# Shaping a nanobody against a LytR/AlgR family response regulator

The surface covered by this binder ran from an N-terminal strand, across a neighbouring strand and loop, to a helix bearing both nonpolar and acidic side chains. It belonged to a LytR/AlgR family response regulator transcription factor from Bifidobacterium, possibly a single domain of that protein. All structures and binding outcomes described here were computed, and none came from an assay.

Target sequence: MRIPLADIRYLDVRRNYVTVHADRDYTVKRPLGEFEAELGDGFCRVGRAMIVNLRRIRCVGRSSVQLTDGTTLPLPRGAYEPLNRAIIDQT

Starting nanobody: EVQLVESGGGLVQPGGSLRLSCAASGRIGIILSMGWYRQAPGKGRELVAGIDLIVDRIGYADSVKGRFTISRDNAKNTLYLQMNSLRPEDTAVYYCAFRLTFVSDNTLYWKDYWGQGTLVTVSS

Predicted complex (target, then binder):
């Protein structure tokens, strides 16, 4: 099995299951932090429950982030500043 | 490149014990499952014991239940098999295998890796 990183939009965790949201969803029971470490600098941890592909971000608000496909994800409190910093560091 | 190295095999008398180790080195990525397999002369390779980290379960072949215990050291990426009350029919080459997820060439892979094997001989 293989998933190009460019096809991954974001990851989230629910009840100890990480879902990789690409062209299909892939779900595994592993800690989100292991994916954060493995995916590298093109991806940014958002709060405790989410990792977002920085190249899939269209815009970032204080309470949400919009992806290039129109998906809107809620930002938890305190996630705005680190996410903006990660976007700037990519340039 | 991931490498798996088994150790701890040898010659032991019936009723004896051995402890197998499998050390994983290189770029491990995310471990999805780990297991011990064995292959007796002239037979196919069979699962002996496995840890499925996707659903957090441990499983054993019926022939080894109560005698063998699989365990791991998460900090060292090492898999163990404690083998007690060994019998002549346990004689085989024992292999460890890991199923890993990792990133390479801008792609997330799922792949199985195997060790070279360690011989266990149970004989008087």
């Amino acid at each position: 099995m293989r998933i190009p990183l460019a096809d991954i939009r974001y990851l989230d965790v629910r009840r100890n299951y990480v879902t990789v949201h690409a062209d299909r969803d892939y779900t595994v029971k592993r800690p989100l932090g292991e994916f954060e470490a493995e995916l590298g600098d093109g991806f940014c941890r958002v709060g405790r429950a989410m990792i977002v592909n920085l190249r899939r971000i269209r815009c970032v608000g204080r309470s949400s982030v919009q992806l290039t496909d129109g998906t809107t994800l809620p930002l938890p409190r305190g996630a705005y500043e680190p996410l903006n910093r990660a976007i700037i560091d990519q340039t | 490149e991931v490498q798996l190295v088994e150790s701890g095999g040898g010659l032991v008398q019936p009723g004896g014990s051995l402890r197998l180790s499998c050390a994983a080195s290189g770029r491990i990525g995310i471990i999805l499952s780990m297991g011990w397999y064995r292959q007796a002369p002239g037979k196919g390779r069979e699962l002996v014991a496995g840890i499925d980290l996707i659903v957090d379960r441990i499983g054993y072949a019926d022939s080894v239940k109560g005698r063998f215990t699989i365990s791991r050291d998460n900090a060292k990426n090492t898999l163990y098999l404690q083998m007690n009350s060994l019998r002549p029919e346990d004689t085989a080459v024992y292999y460890c295998a890991f199923r890993l997820t990792f990133v390479s060439d801008n792609t997330l892979y799922w792949k199985d890796y195997w060790g070279q094997g360690t011989l266990v001989t149970v004989s008087s």

Numbering is sequential along each chain, not by an antibody scheme, and residues belong to the binder unless assigned to the target. Initially, CDR3 made backbone hydrogen bonds with target Met1, Ile3 and Leu5, CDR1 met the helix, and CDR2 touched target Arg30. Each step modified the reference, meaning the best design up to that point.

## The N-terminal strand and the helix

Step 1. With Thr107Ser in place, the binder was predicted to outbind the reference. In CDR3, threonine had rested against target Arg2, Ile3 and Pro4. Serine, lacking the methyl group, touched only the arginine but hydrogen-bonded to it, which may have helped in this background. It was carried forward.

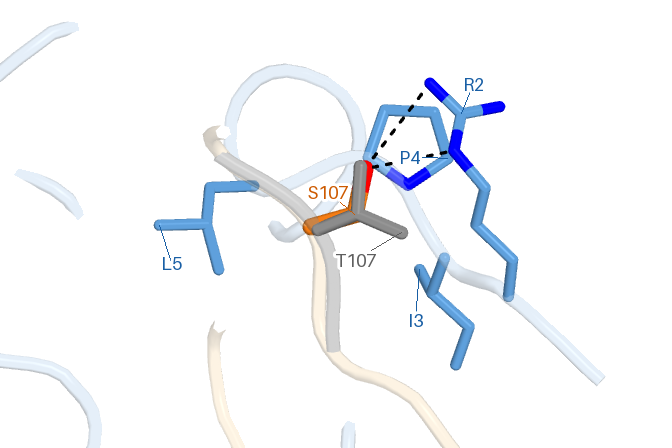
Thr107Ser beside target Arg2, Ile3, Pro4 and Leu5, with the old side chain gray, the new one orange and target residues blue. Each close-up shows one of several predicted models, with close polar atoms joined by dashes; the description keeps to bonds found in a majority of the models.

Step 2. As for Ile30Ala/Tyr109Asn, the binder ended up with far weaker predicted binding and no reliable placement on the target. Ile30 in CDR1 had lain against target Arg30, Glu34 and Phe35, and Tyr109 in CDR3 against target Arg2. Both replacements were smaller, so lost packing was a plausible cause, though neither could be blamed individually.

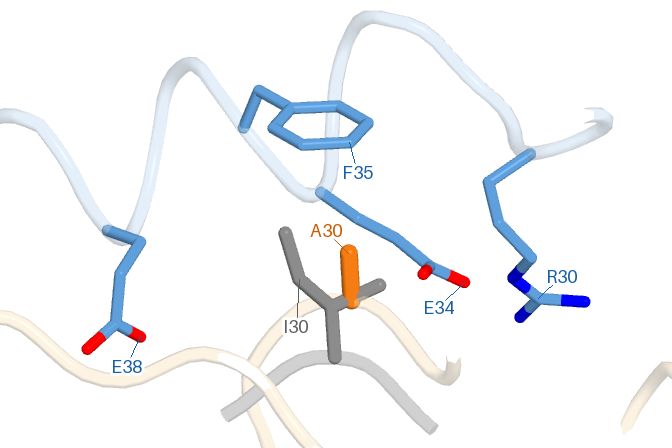
Ile30Ala with target Arg30, Glu34, Phe35 and Glu38.

Step 3. Computed binding, given Gly29Val, dropped. This CDR1 glycine had grazed target Glu38, whereas valine found no lasting contact, although Trp110 picked up target Tyr26. A nonpolar side chain presumably had little to offer the nearby carboxylate.

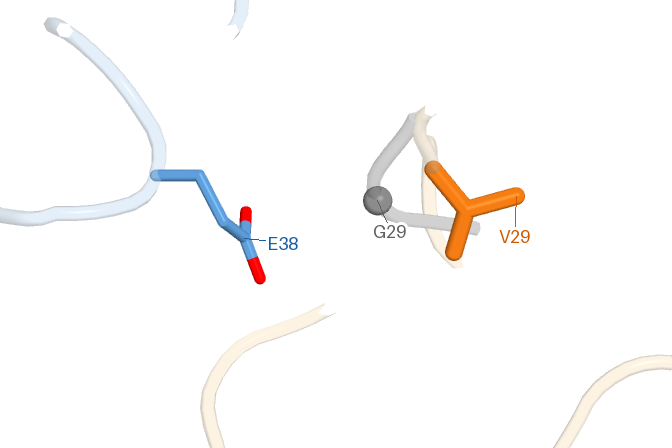
Gly29Val near target Glu38.

Step 4. With Thr101Leu/Trp110Asn in CDR3, the binder appeared in the model to surpass the reference. Threonine had lacked a stable partner, but leucine reached target Phe35, a natural match for a hydrocarbon side chain. Asparagine gave up tryptophan's contact with target Ile3, kept the backbone pairing with target Met1, and added a side-chain hydrogen bond to that residue's backbone. Either could have helped, and both were kept.

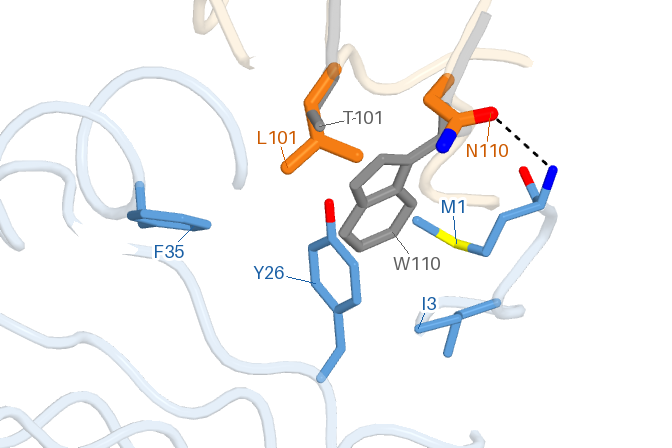
Trp110Asn and Thr101Leu with target Met1, Ile3, Tyr26 and Phe35.

Step 5. Ile30Lys/Leu53Ile left the binder with much poorer predicted binding, and its position on the target became uncertain. Lysine brought a positive charge to the site between target Arg30 and Phe35, while isoleucine changed the branching of a CDR2 residue that had touched the same arginine. Suspicion again fell on losing Ile30, without isolating it.

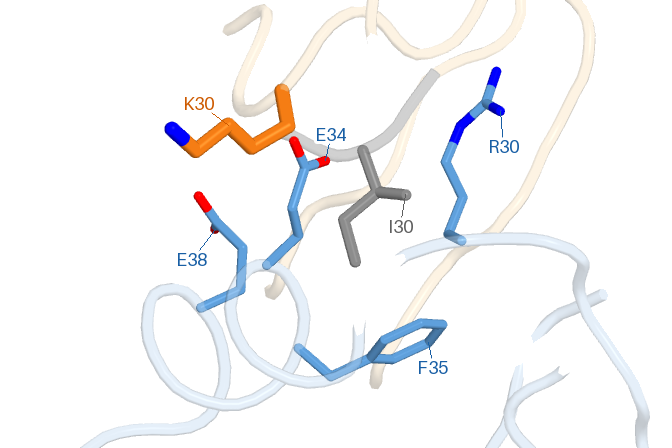
Ile30Lys among target Arg30, Glu34, Phe35 and Glu38.

Step 6. Predicted binding, given Ser107Tyr, stayed level. Tyrosine exchanged the hydrogen bond to target Arg2 for broader contact with target Arg2, Ile3 and Pro4. The exchange seemed roughly even, and serine remained.

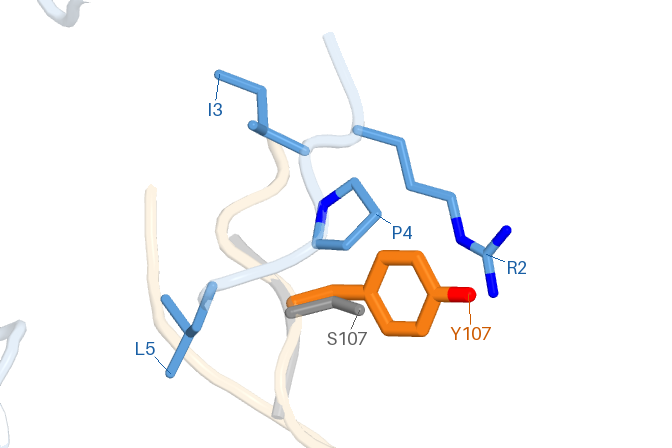
Ser107Tyr along target Arg2, Ile3, Pro4 and Leu5.

## The base of CDR3 and the neighbouring loops

Step 7. Once Arg99Asp was introduced, the binder was expected to outperform the reference, and the substitution was retained. Neither side chain at this CDR3 position touched the target consistently. Elsewhere, Leu32, Leu101 and Leu108 gained target Val28, Met1 and Ile8, respectively, while Ser107 lost its hydrogen bond. The charge reversal may have acted indirectly, through loop shape or overall electrostatics.

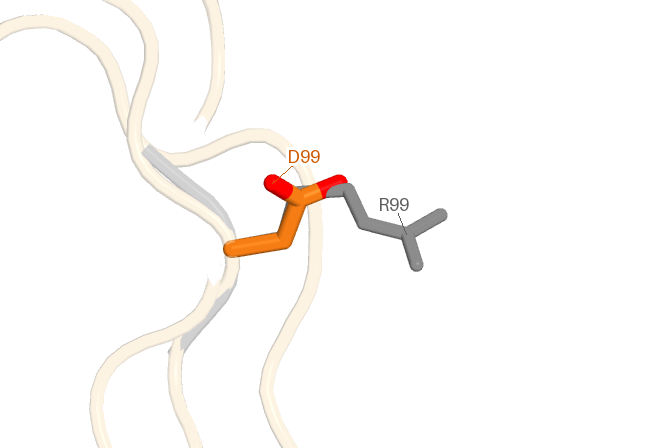
Arg99Asp, with no target residue near enough to be drawn.

Step 8. As for Gly29Leu/Leu32Ala/Asn106Glu, the binder finished far behind in predicted binding and sat differently on the target. Leucine met target Glu38, but alanine abandoned target Val28 and only brushed target Met1. Glu106 lost the backbone hydrogen bond that asparagine had made with target Leu5, and the Arg27 salt bridge to target Glu38 disappeared. New contacts with target Ile3 apparently could not compensate.

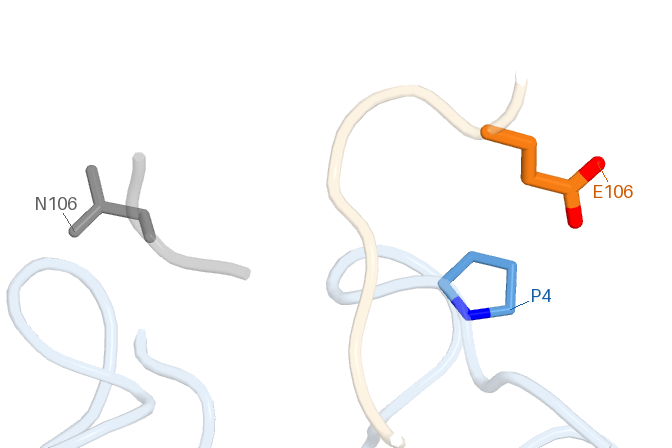
Asn106Glu near target Pro4, with the old binder laid onto the new pose.

Step 9. Modelled binding, given Gly29Trp/Ile54Trp, fell sharply. Trp29 lay against target Glu38. In CDR2, Ile54 had skimmed target Tyr17, Thr27, Val28 and Lys29, whereas Trp54 pressed against target Met1 and Val28. Leu53 lost target Arg30, suggesting that one or both bulky rings disturbed the surrounding fit.

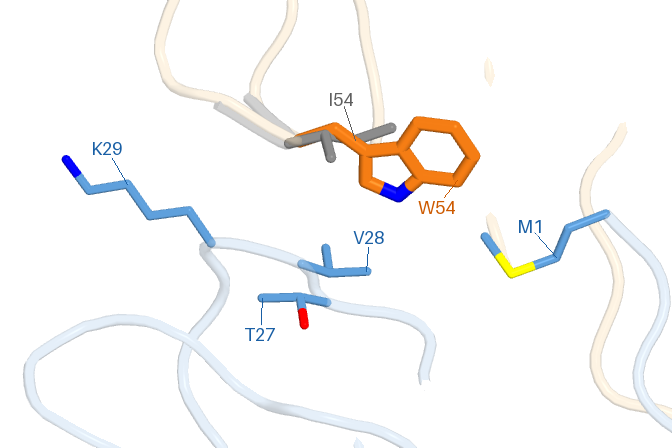
Ile54Trp with target Met1, Thr27, Val28 and Lys29.

Step 10. With Ile54Val/Phe102Arg/Tyr109Glu in place, the binder was predicted to beat the reference. Valine remained marginal, near target Val28 and Lys29, and Arg102 in CDR3 only grazed target Glu38, as phenylalanine had. Glu109 kept tyrosine's contact with target Arg2 and added a salt bridge. Both new charges complemented their surroundings, but the credit could not be divided, and all three substitutions were adopted.

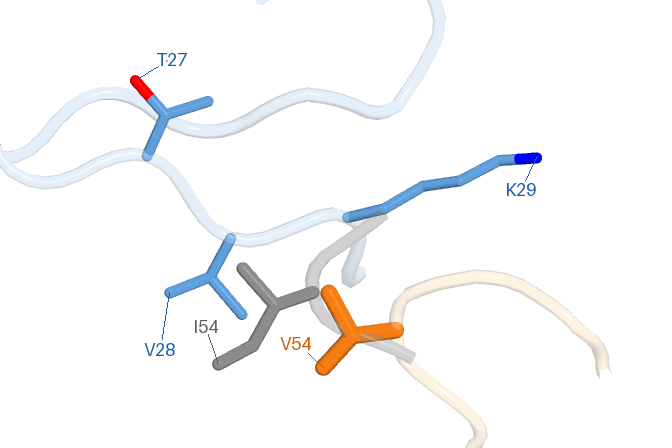
Ile54Val beside target Thr27, Val28 and Lys29.

## Around target Glu38 and Arg2

Step 11. Gly29Ser/Val103Thr left the binder with weaker predicted binding. Both new hydroxyls hydrogen-bonded to target Glu38, and Arg102 formed a salt bridge with it. However, Val103 in CDR3 had touched target Leu5 and Leu39, and threonine lost Leu5, while Leu108 lost target Phe35. The polar gains perhaps failed to repay the lost nonpolar contact.

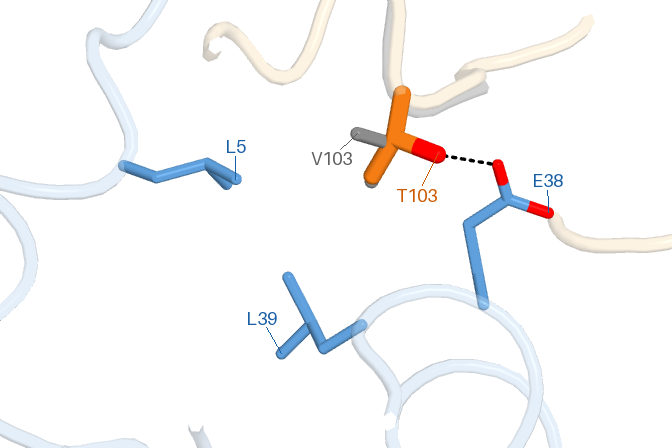
Val103Thr with target Leu5, Glu38 and Leu39.

Step 12. Computed binding, given Ser107Thr, held steady. Threonine touched target Arg2 and Pro4 without serine's hydrogen bond. The earlier advantage of serine evidently depended on the rest of the design, although it stayed in the reference.

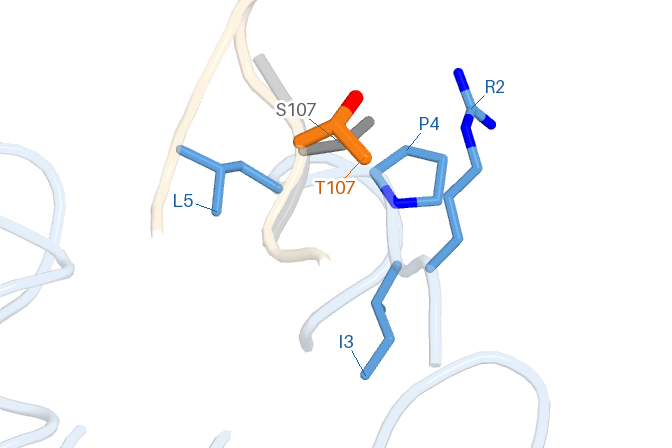
Ser107Thr against target Arg2, Ile3, Pro4 and Leu5.

Step 13. With Ser107Leu, the binder appeared to match the reference in predicted binding. Leucine likewise replaced the hydrogen bond with packing against target Arg2 and Pro4, and was not adopted. The position seemed to tolerate very different side chains.

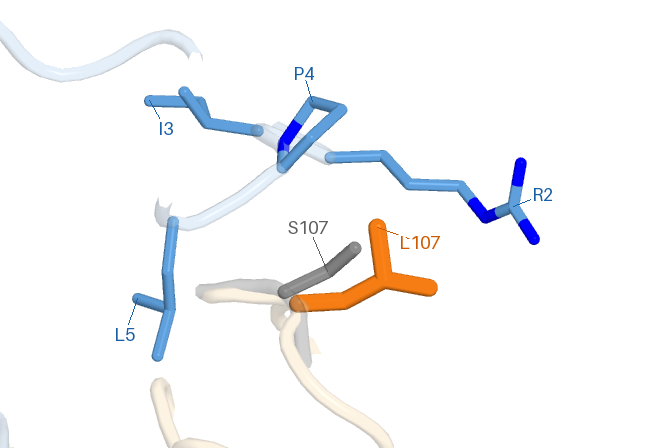
Ser107Leu beside target Arg2, Ile3, Pro4 and Leu5.

Step 14. As for Arg102Ile, the binder ended up binding less well in the model. Both residues made only glancing contact with target Glu38, so direct contacts did not explain the decline. Arginine may have supplied a longer-range attraction to the acidic helix.

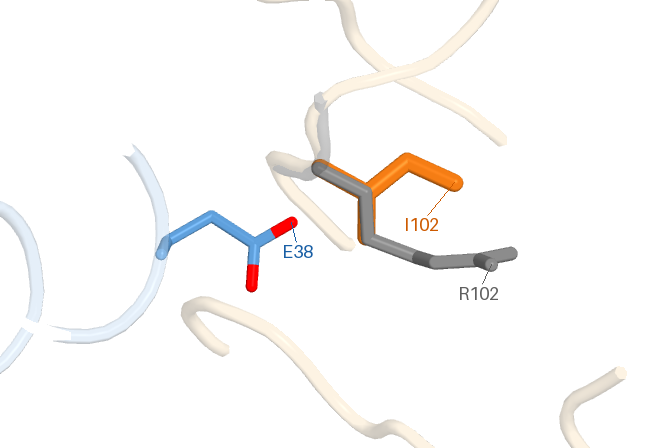
Arg102Ile near target Glu38.

## The nonpolar patch and its polar rim

Step 15. Predicted binding, given Gly29Asn/Leu101Ile, rose. Where glycine had scarcely met the helix, asparagine touched target Ala37 and Glu38 and hydrogen-bonded to the latter. Isoleucine kept leucine's contacts with target Met1 and Phe35 and added target Val28, suggesting that its branching suited this patch. Leu53 also gained a backbone hydrogen bond with target Arg30. The pair entered the reference.

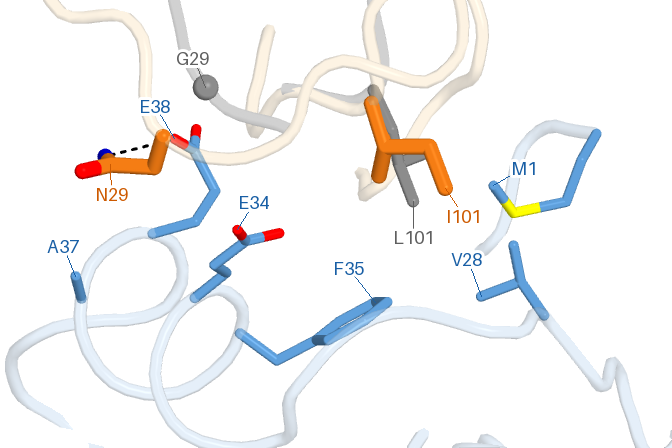
Leu101Ile and Gly29Asn with target Met1, Val28, Glu34, Phe35, Ala37 and Glu38.

Step 16. With Leu53Asp/Glu109Asp in place, the binder was predicted to fall far short of the reference. Asp53 traded the backbone hydrogen bond for a salt bridge with target Arg30, and the shorter Asp109 preserved the bridge to target Arg2. Yet Asn29 lost its packing against the helix and Ile101 lost target Phe35. The charge pairs may have formed at the expense of the wider fit.

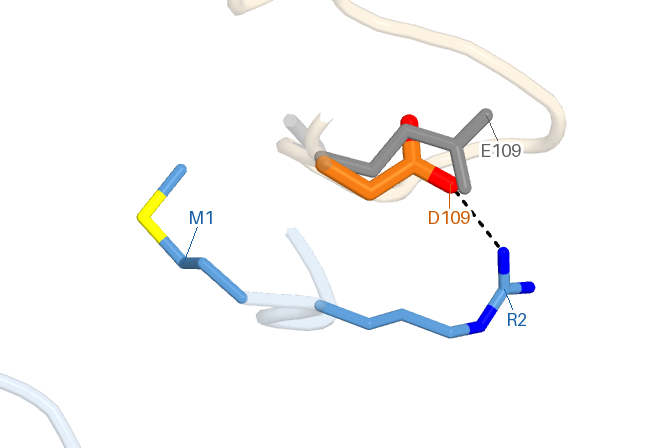
Glu109Asp beside target Met1 and Arg2.

Step 17. Asn29Gly/Ser107Thr left the binder with about the same predicted binding, and the reference stood. Glycine surrendered the hydrogen bond to target Glu38 and the contact with target Ala37. Threonine lay along target Arg2, Ile3 and Pro4 without serine's hydrogen bond. Asn29 thus looked dispensable, hinting that Ile101 had mattered more in step 15.

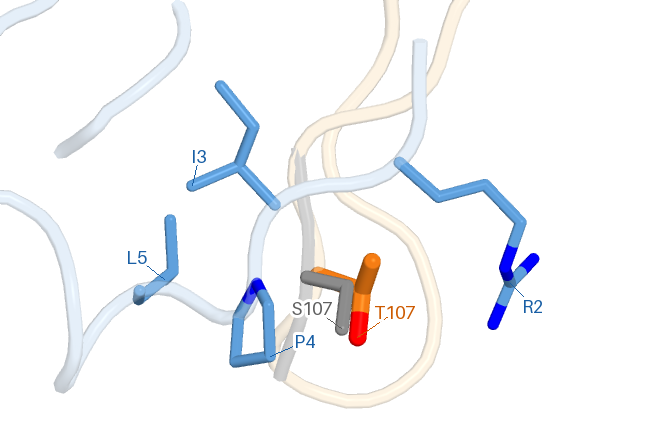
Ser107Thr with target Arg2, Ile3, Pro4 and Leu5.

Step 18. Modelled binding, given Ser107Thr/Glu109Tyr, stayed level, and neither was kept. The hydrogen bond and salt bridge to target Arg2 both vanished, but both residues still rested against it, and threonine reached target Ile3. Packing apparently could stand in for polar bonds here.

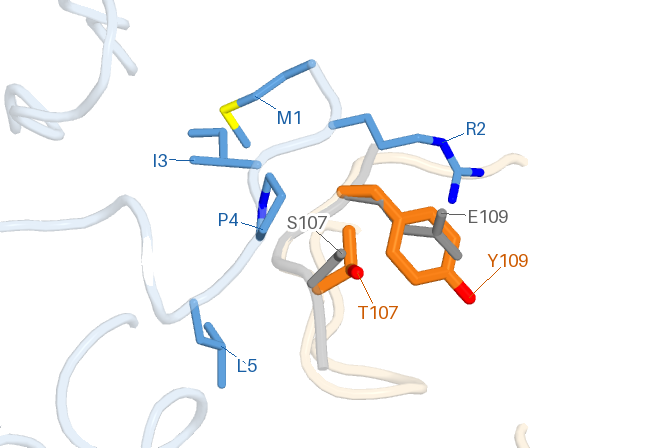
Ser107Thr and Glu109Tyr along target Met1, Arg2, Ile3, Pro4 and Leu5.

Step 19. With Ile101Leu/Arg102Phe/Glu109Tyr, the binder was expected to underperform the reference by a wide margin. Leucine lost target Val28, phenylalanine removed the positive charge near target Glu38, and tyrosine gave up the salt bridge to target Arg2. Since Tyr109 had been tolerated in step 18, positions 101 and 102 were the likelier causes.

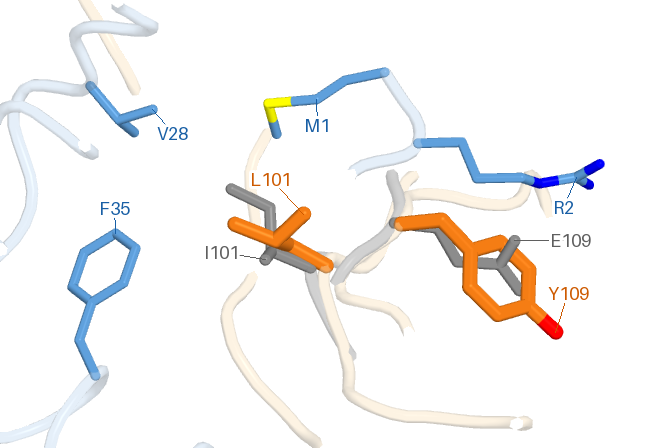
Ile101Leu and Glu109Tyr with target Met1, Arg2, Val28 and Phe35.

## What the target wants from a binder

The best design was that of step 15, with a confidently modelled interface and far better predicted binding than the start. It carried Gly29Asn/Ile54Val/Arg99Asp/Thr101Ile/Phe102Arg/Thr107Ser/Tyr109Glu/Trp110Asn.

Final nanobody: EVQLVESGGGLVQPGGSLRLSCAASGRINIILSMGWYRQAPGKGRELVAGIDLVVDRIGYADSVKGRFTISRDNAKNTLYLQMNSLRPEDTAVYYCAFDLIRVSDNSLENKDYWGQGTLVTVSS

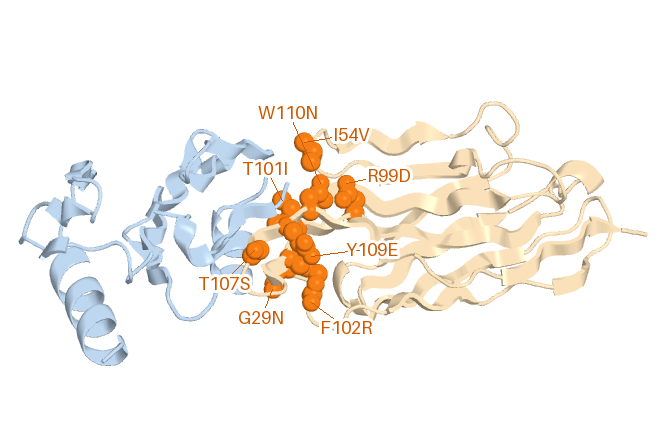
The whole final complex, with the target pale blue, the binder pale orange and side chains that differ from the start as orange spheres.

The predictions favored a CDR3 whose backbone paired with target Met1, Ile3 and Leu5 through positions 110, 108 and 106. Beside it, they favored branched nonpolar side chains: Ile101 against target Met1, Val28 and Phe35, Val103 against target Leu5 and Leu39, and Ile30 against target Phe35 and its neighbours. Leu32 and Leu53 bordered target Arg30. At the periphery, the models preferred Asp99 and Arg102 despite their lack of firm contact. Position 107 was permissive, 109 accepted glutamate or tyrosine, and 29 suited glycine or asparagine.

The predictions disfavored designs that replaced Ile30 or Leu53, put large nonpolar groups at 29 and 54, or broke the backbone pairing, although most such evidence came from combined substitutions. Added hydrogen bonds and salt bridges did not improve predicted binding when they came with lost nonpolar contact around target Phe35.